Biochemist: The surface this antibody Fv covers is a patch of helices, strands and loops on a HigB family toxin from Persicobacter, part of a type II toxin-antitoxin system.

The target: MRRVHIISRPVLKAFVVKYPDSKSALDSWWQISSHSYWQSWSELKSVFPQADKVGDKVIFNIGRAYRLICRLKFGTNRTTLFVLWLGHHNAYDKLDIKKL

The starting design: VH: QVQLTESGPGLVAPSQSLSITCTVSGFSLTDYDVHWVRQPPGKGLEWLVVILSDDGKYYNSALKSRLSISKDNSKSQVFLKMNSLQTDDTAMYYCARIARRPYWGQGTTLTVSS VL: DIELTQSPATLSVTPGDSVSLSCRASQSVNFYLHWYQQKSHESPRLLIKYTDILQSGIPSRFSGSGSGTDFTLSINSVETEDFGMYFCQQDNAYPWTFGGGTKLEIK

The two are predicted to dock like this:
Amino acid sequence: MRRVHIISRPVLKAFVVKYPDSKSALDSWWQISSHSYWQSWSELKSVFPQADKVGDKVIFNIGRAYRLICRLKFGTNRTTLFVLWLGHHNAYDKLDIKKL
Amino acid sequence: QVQLTESGPGLVAPSQSLSITCTVSGFSLTDYDVHWVRQPPGKGLEWLVVILSDDGKYYNSALKSRLSISKDNSKSQVFLKMNSLQTDDTAMYYCARIARRPYWGQGTTLTVSS
Amino acid sequence: DIELTQSPATLSVTPGDSVSLSCRASQSVNFYLHWYQQKSHESPRLLIKYTDILQSGIPSRFSGSGSGTDFTLSINSVETEDFGMYFCQQDNAYPWTFGGGTKLEIK
């Protein structure tokens, strides 16, 4: 099983430039996730018990202030996280996640 | 639209087993995790167990040896079983979807009495 | 397991008083601390998520603060509908745990 693949790191770095106070939390999330070998939702939840799942989308907390939404795909050889949305929790509360 | 409804036996003798069903509507059990929480009369909330959308499970450490949980995705039902009931298992039992927006059932009362 | 200790066990107040309810964790829960209200014969109602995020429909007289191991729920000018039980809950780690509760009652 290969490490979790995150598409894409440049999108995350652009967010940190726009919101510098997200850097510590986003870096921590990246380090944990990109060095993981999740094969199931259960394995992801063992690391992030607070993560929410809505259909094929997963919502992570990036510090208290920010939310990261990814499409989650458990492949036969590798899990992939496709970054769909990253923003402040107030904007997150208004999203229709199913339409992302 | 999202609804969870508990149903159980109401009254059970000590040493017997409990079986409680949570029937859900408005969402799929393949998409969301479901939790069980109980509350003895006049006391606080106690988290019991979660069954995850992929059938993974995490248990209350003190009760793990007596608890089991399963589900039938096609029937939209989650099943809680607890063995070796004692009088202090008397409580209101809730199932809940504790995700982005929490939804709780109304609860079902279990009384363990001879 | 992460133990949550709430104090006081009972808090007797007159409507209009401002109050603070304490929740202490046996180890850090970061900001993963939530507050519920429960009135007699009702299911729990989420008031505050992630330490200080007030939920939709909850009056602004409720607020949360804290971090790590020490957390506070504050009610500015208690109203009669606020009497009932208050529970803290953590989801930093499995098993999830609740505090023992604080009863807010009329003096």

Structural biologist: All structures and outcomes here are computed, so real binding may differ. Numbering runs sequentially along each chain, and binder residues are marked VH or VL. Each trial is compared with the template, the best design so far.

Biochemist: Would VH Y58F disrupt binding to the target?

Structural biologist: No, it enhances predicted binding and becomes the template. VH Tyr58 in CDR-H2 hydrogen-bonds to the backbone of target Ser42 and rests on Ser46. Phenylalanine gives up that bond but packs against both Lys45 and Ser46, suggesting that this helix face favors a nonpolar ring.

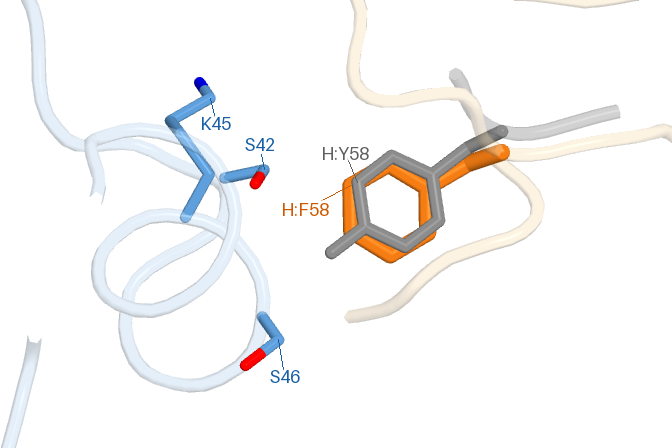
VH Y58F beside target Ser42, Lys45 and Ser46, with the old side chain gray, the new one orange and target residues blue. Here and below, any dashes link polar atoms that lie close in one sampled model; the text follows the consensus of the predictions, so the two can differ.

Biochemist: In the model, does VH G56L tighten or loosen the complex?

Structural biologist: It loosens the modelled complex greatly. VH Gly56 in CDR-H2 only grazes target Ser42, and with leucine no reliable pose emerges. The loop may need glycine's flexibility or small size.

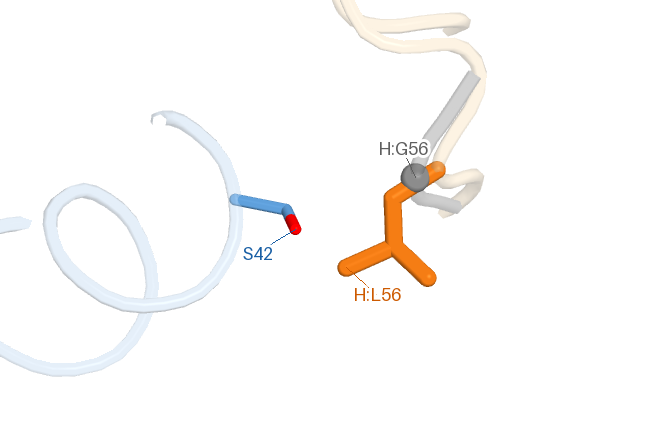
VH G56L near target Ser42.

Biochemist: What does VL F31L do to affinity?

Structural biologist: It sharply reduces predicted affinity. VL Phe31 in CDR-L1 lies against target Asn61, Gly63 and Arg64. Leucine loses Asn61, and the backbone hydrogen bonds from VL Asp91 and VL Asn92 to target Gln50 disappear. The broad ring may help seat the whole light chain.

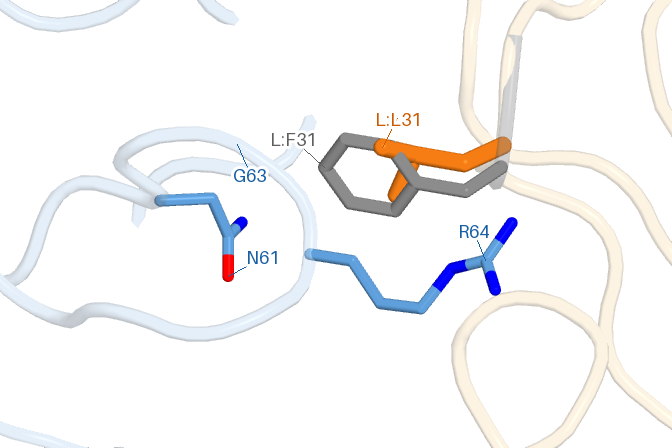
VL F31L with target Asn61, Gly63 and Arg64.

Biochemist: Do VL F31M and VL Y32W together reduce affinity?

Structural biologist: Yes, predicted affinity falls steeply. Methionine keeps only target Arg64. Tryptophan, next along CDR-L1, covers target Gln50 and Asn61 as tyrosine does, yet both backbone bonds to Gln50 go again. The two replacements' effects cannot be separated.

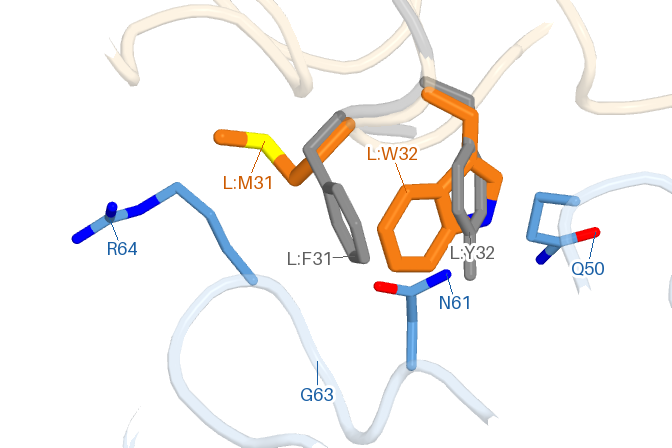
VL Y32W and VL F31M with target Gln50, Asn61, Gly63 and Arg64.

Biochemist: Which way does binding move with VL D52S?

Structural biologist: Neither way appreciably in the prediction, so the template stays. VL Asp52 in CDR-L2 forms a salt bridge with target Arg64. Serine offers a hydrogen bond instead, and VL Ile53 gains packing on that arginine, which may compensate.

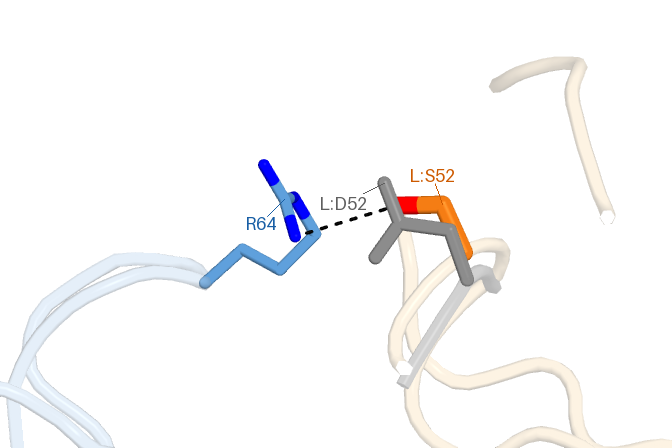
VL D52S beside target Arg64.

Biochemist: Would VL Y32F disrupt binding?

Structural biologist: Yes, predicted binding is badly disrupted. The pose shifts, taking the ring from target Gln50 and Asn61 to Lys23. The backbone bonds to Gln50 vanish, as does VH Phe58's contact with target Lys45. The hydroxyl may suit those polar surroundings, though tyrosine's contacts show no hydrogen bond to explain so large an effect.

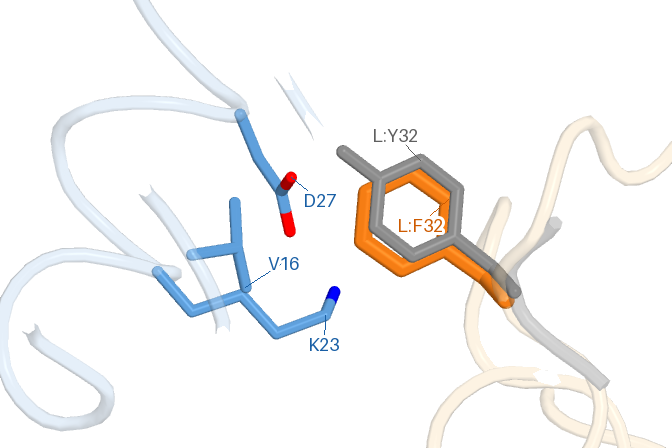
VL Y32F with target Val16, Lys23 and Asp27, the old binder laid onto the new pose.

Biochemist: Does VH D54V tighten or loosen the complex?

Structural biologist: It loosens the modelled complex. VH Asp54 in CDR-H2 hydrogen-bonds to the backbone of target Trp41 and Ser42, and to the serine's side chain. Valine merely leans on Trp41. Contacts gained elsewhere apparently cannot replace a carboxylate suited to the start of this helix.

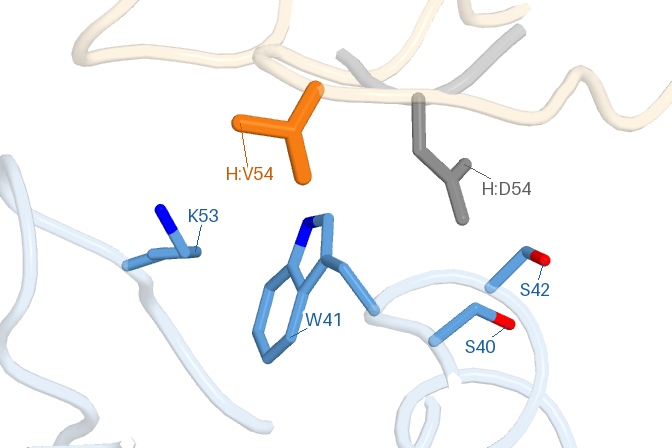
VH D54V with target Ser40, Trp41, Ser42 and Lys53.

Biochemist: What does VL Y32L do to affinity?

Structural biologist: It reduces predicted affinity, though less than phenylalanine does. Leucine touches target Gln50 but loses Asn61. VL Tyr50's hydrogen bond to Asn61 and both backbone bonds to Gln50 also go, so tyrosine seems to support its neighbors.

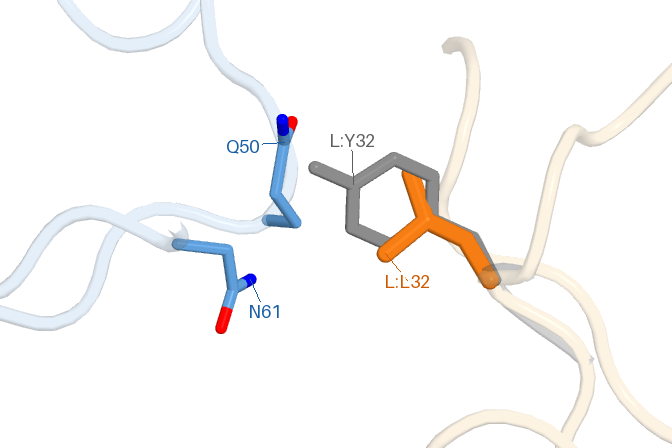
VL Y32L with target Gln50 and Asn61.

Biochemist: Do VH R100Q and VL D91N together reduce affinity?

Structural biologist: No, predicted affinity increases, and both enter the template. VH Gln100 in CDR-H3 keeps arginine's hydrogen bonds to target Asp52 and the Tyr92 backbone, and its packing on Tyr92 and Ile97. It also bonds to the Leu95 backbone, which the template's arginine does not. VL Asn91 in CDR-L3 holds target Gln50 as aspartate does. Elsewhere, VH Asp31 gains a backbone bond to target Gly55 and a salt bridge to Lys98. Neutral amides may fit these sites better, but neither replacement can be credited alone.

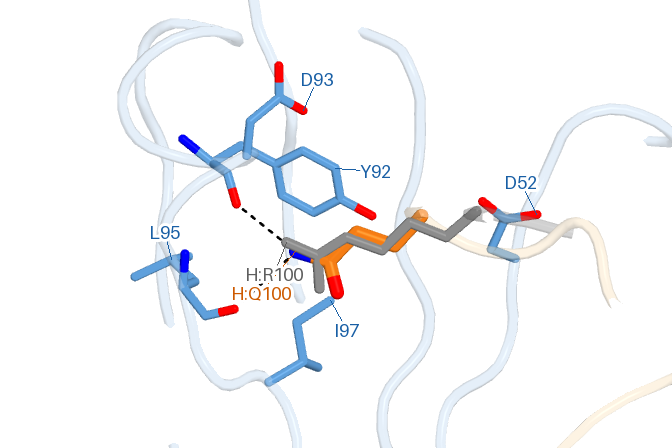
VH R100Q with target Asp52, Tyr92, Asp93, Leu95 and Ile97.

Biochemist: In which direction does VL Y94F shift binding?

Structural biologist: Upward: predicted binding improves, and this becomes the template. The CDR-L3 ring still packs on target Lys45 and Pro49, while its hydrogen bond to Lys45 goes, as does one from VH Ser53 to target Lys53. Proline and lysine's hydrocarbon stem plausibly suit a nonpolar ring, but no new contact explains the gain.

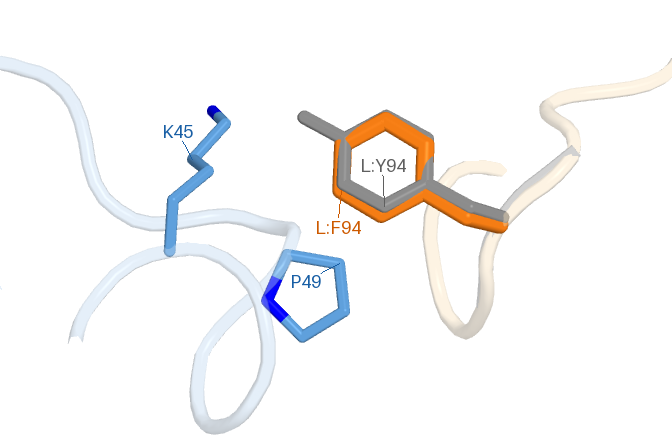
VL Y94F with target Lys45 and Pro49.

Biochemist: Would VH L52V with VH A99F disrupt binding?

Structural biologist: Yes, severely in the prediction. VH Leu52 in CDR-H2 spans target Trp41, Ser42 and Lys45, and the shorter valine misses Lys45. VH Ala99 in CDR-H3 sits against target Asp52, which phenylalanine hardly contacts. VH Gln100 finds other contacts but loses its bonds to the target Tyr92 and Leu95 backbones. Either size change could be responsible.

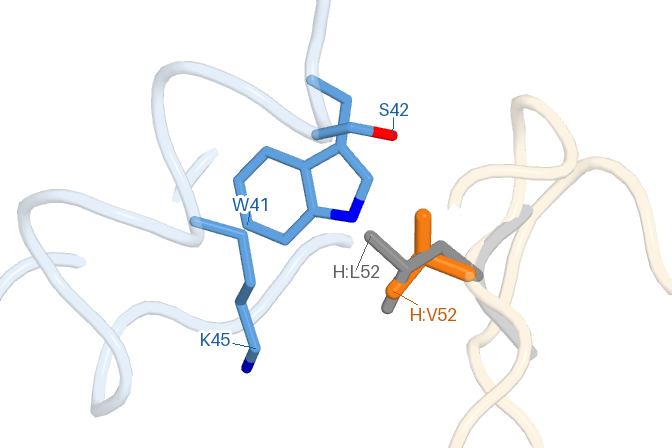
VH L52V with target Trp41, Ser42 and Lys45.

Biochemist: On this template, does VL D52S tighten or loosen the complex?

Structural biologist: Neither; the modelled complex holds about as well, and the template stays. Serine now only brushes target Arg64, while VL Ile53 again packs against it. The salt bridge appears dispensable.

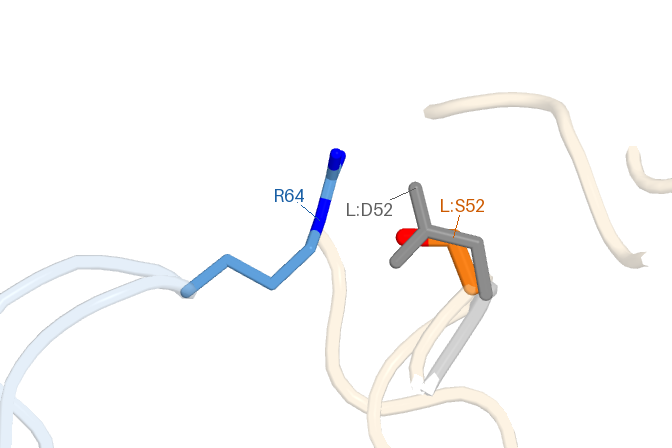
VL D52S next to target Arg64.

Biochemist: What do VH S53N and VL F94M do to affinity?

Structural biologist: They leave predicted affinity about level, and neither is kept. VH Ser53 in CDR-H2 scarcely meets the target, whereas asparagine hydrogen-bonds to Lys53 and the Gly55 backbone. Methionine keeps target Lys45 but loses Pro49, and several VH contacts with the Trp41 helix go. Gains and losses may cancel.

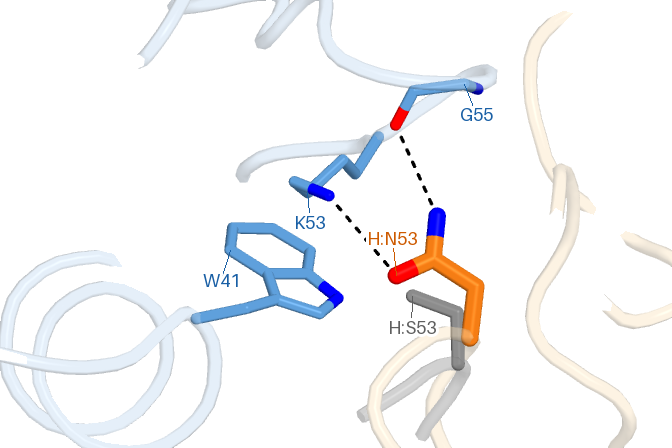
VH S53N with target Trp41, Lys53 and Gly55.

Biochemist: Do VH F58L and VL I53M reduce affinity?

Structural biologist: Yes, predicted affinity decreases. Leucine keeps target Lys45 but loses Ser46, and VH Asp54 loses its bonds to target Ser42. Methionine in CDR-L2 adds target Arg64 to isoleucine's contact with His89. Losses along the helix may outweigh that gain, though neither replacement is tested alone.

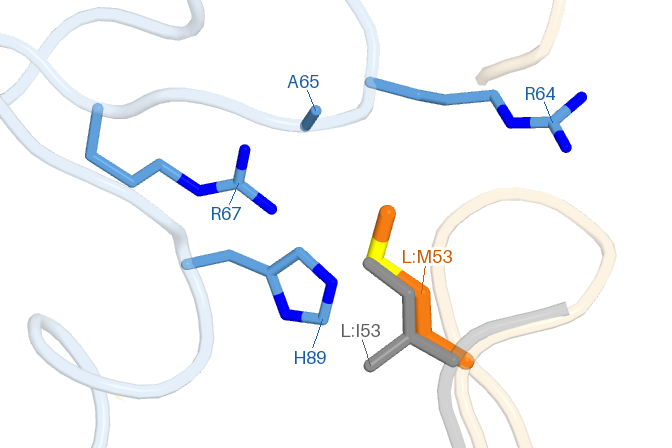
VL I53M with target Arg64, Ala65, Arg67 and His89.

Biochemist: Which way does binding go with VH Y32K?

Structural biologist: Downward: predicted binding deteriorates. VH Tyr32 in CDR-H1 packs on target Val54. Lysine instead forms a salt bridge with target Asp52 and bonds to the Lys53 backbone, while VH Asp31 loses its hold on target Gly55 and Lys98. The new polar contacts apparently do not repay those losses.

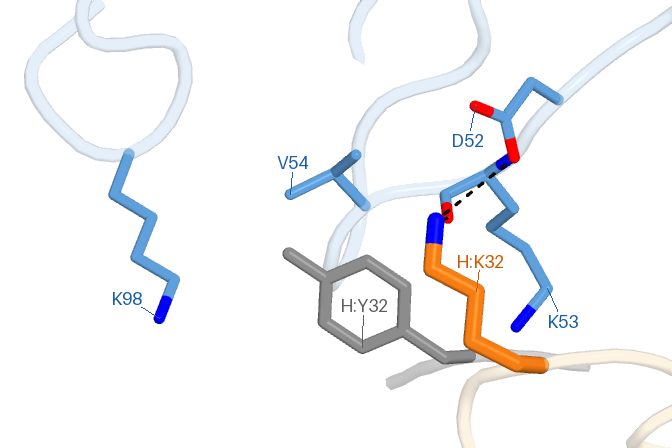
VH Y32K with target Asp52, Lys53, Val54 and Lys98.

Biochemist: Would VH D33G with VH G56S disrupt binding?

Structural biologist: Yes, predicted binding suffers greatly. VH Asp33 in CDR-H1 hydrogen-bonds to and packs on target Trp41, whereas glycine makes no lasting contact. VH Ser56, like the glycine it replaces, just skims target Ser42. VH Asp54 also loses its bonds to the helix backbone. Losing the carboxylate, constraining the loop, or both could explain it.

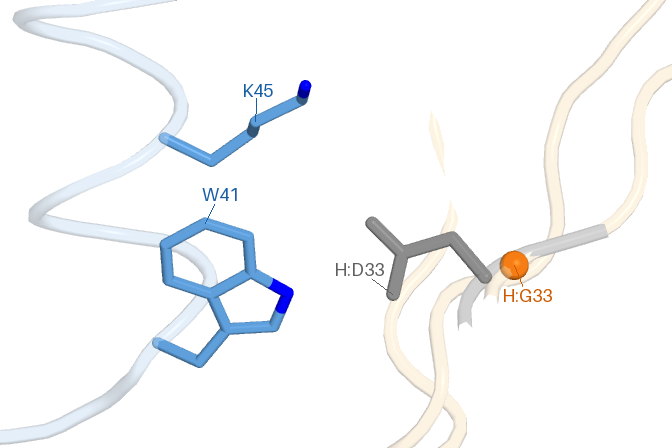
VH D33G with target Trp41 and Lys45.

Biochemist: Which design comes out best overall?

Structural biologist: The one carrying VH Y58F, VH R100Q, VL D91N and VL Y94F. Its predicted binding is far better than the starting design's, with a confidently modelled interface.

Its sequence: VH: QVQLTESGPGLVAPSQSLSITCTVSGFSLTDYDVHWVRQPPGKGLEWLVVILSDDGKFYNSALKSRLSISKDNSKSQVFLKMNSLQTDDTAMYYCARIAQRPYWGQGTTLTVSS VL: DIELTQSPATLSVTPGDSVSLSCRASQSVNFYLHWYQQKSHESPRLLIKYTDILQSGIPSRFSGSGSGTDFTLSINSVETEDFGMYFCQQNNAFPWTFGGGTKLEIK

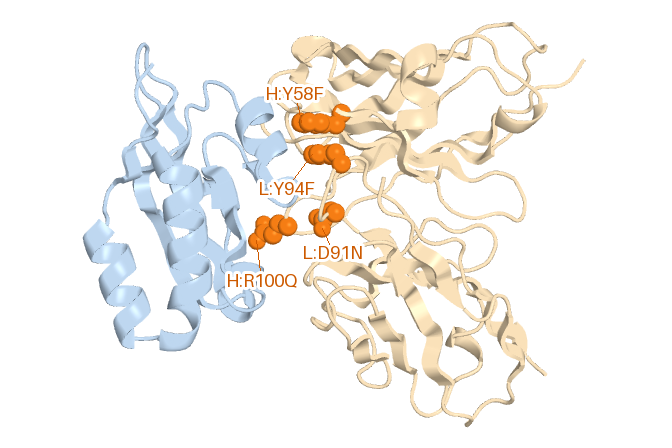
The whole final complex, with the target pale blue, the binder pale orange and side chains that differ from the start as orange spheres.

Biochemist: What does this target want from a binder?

Structural biologist: Around the target's Trp41 helix and Pro49, the predictions favor hydrogen-bonding aspartates at VH 33 and 54, leucine at VH 52, and phenylalanines at VH 58 and VL 94. They favor VL Phe31 and VL Tyr32 over the target surface formed by Gln50, Asn61 and Arg64, with the CDR-L3 backbone bonded to Gln50. VH Gln100 and VL Asn91 are favored as a pair, while VH Asp31 and VH Tyr32 hold target Gly55, Lys98 and Val54.

VL 52 tolerates serine. The predictions argue against bulk at VH 56, valine at VH 54, lysine at VH 32 and every tested replacement of the CDR-L1 rings. Shrinking VH 33, 52 or 58, or enlarging VH 99, also looks unfavorable, though only paired replacements support that.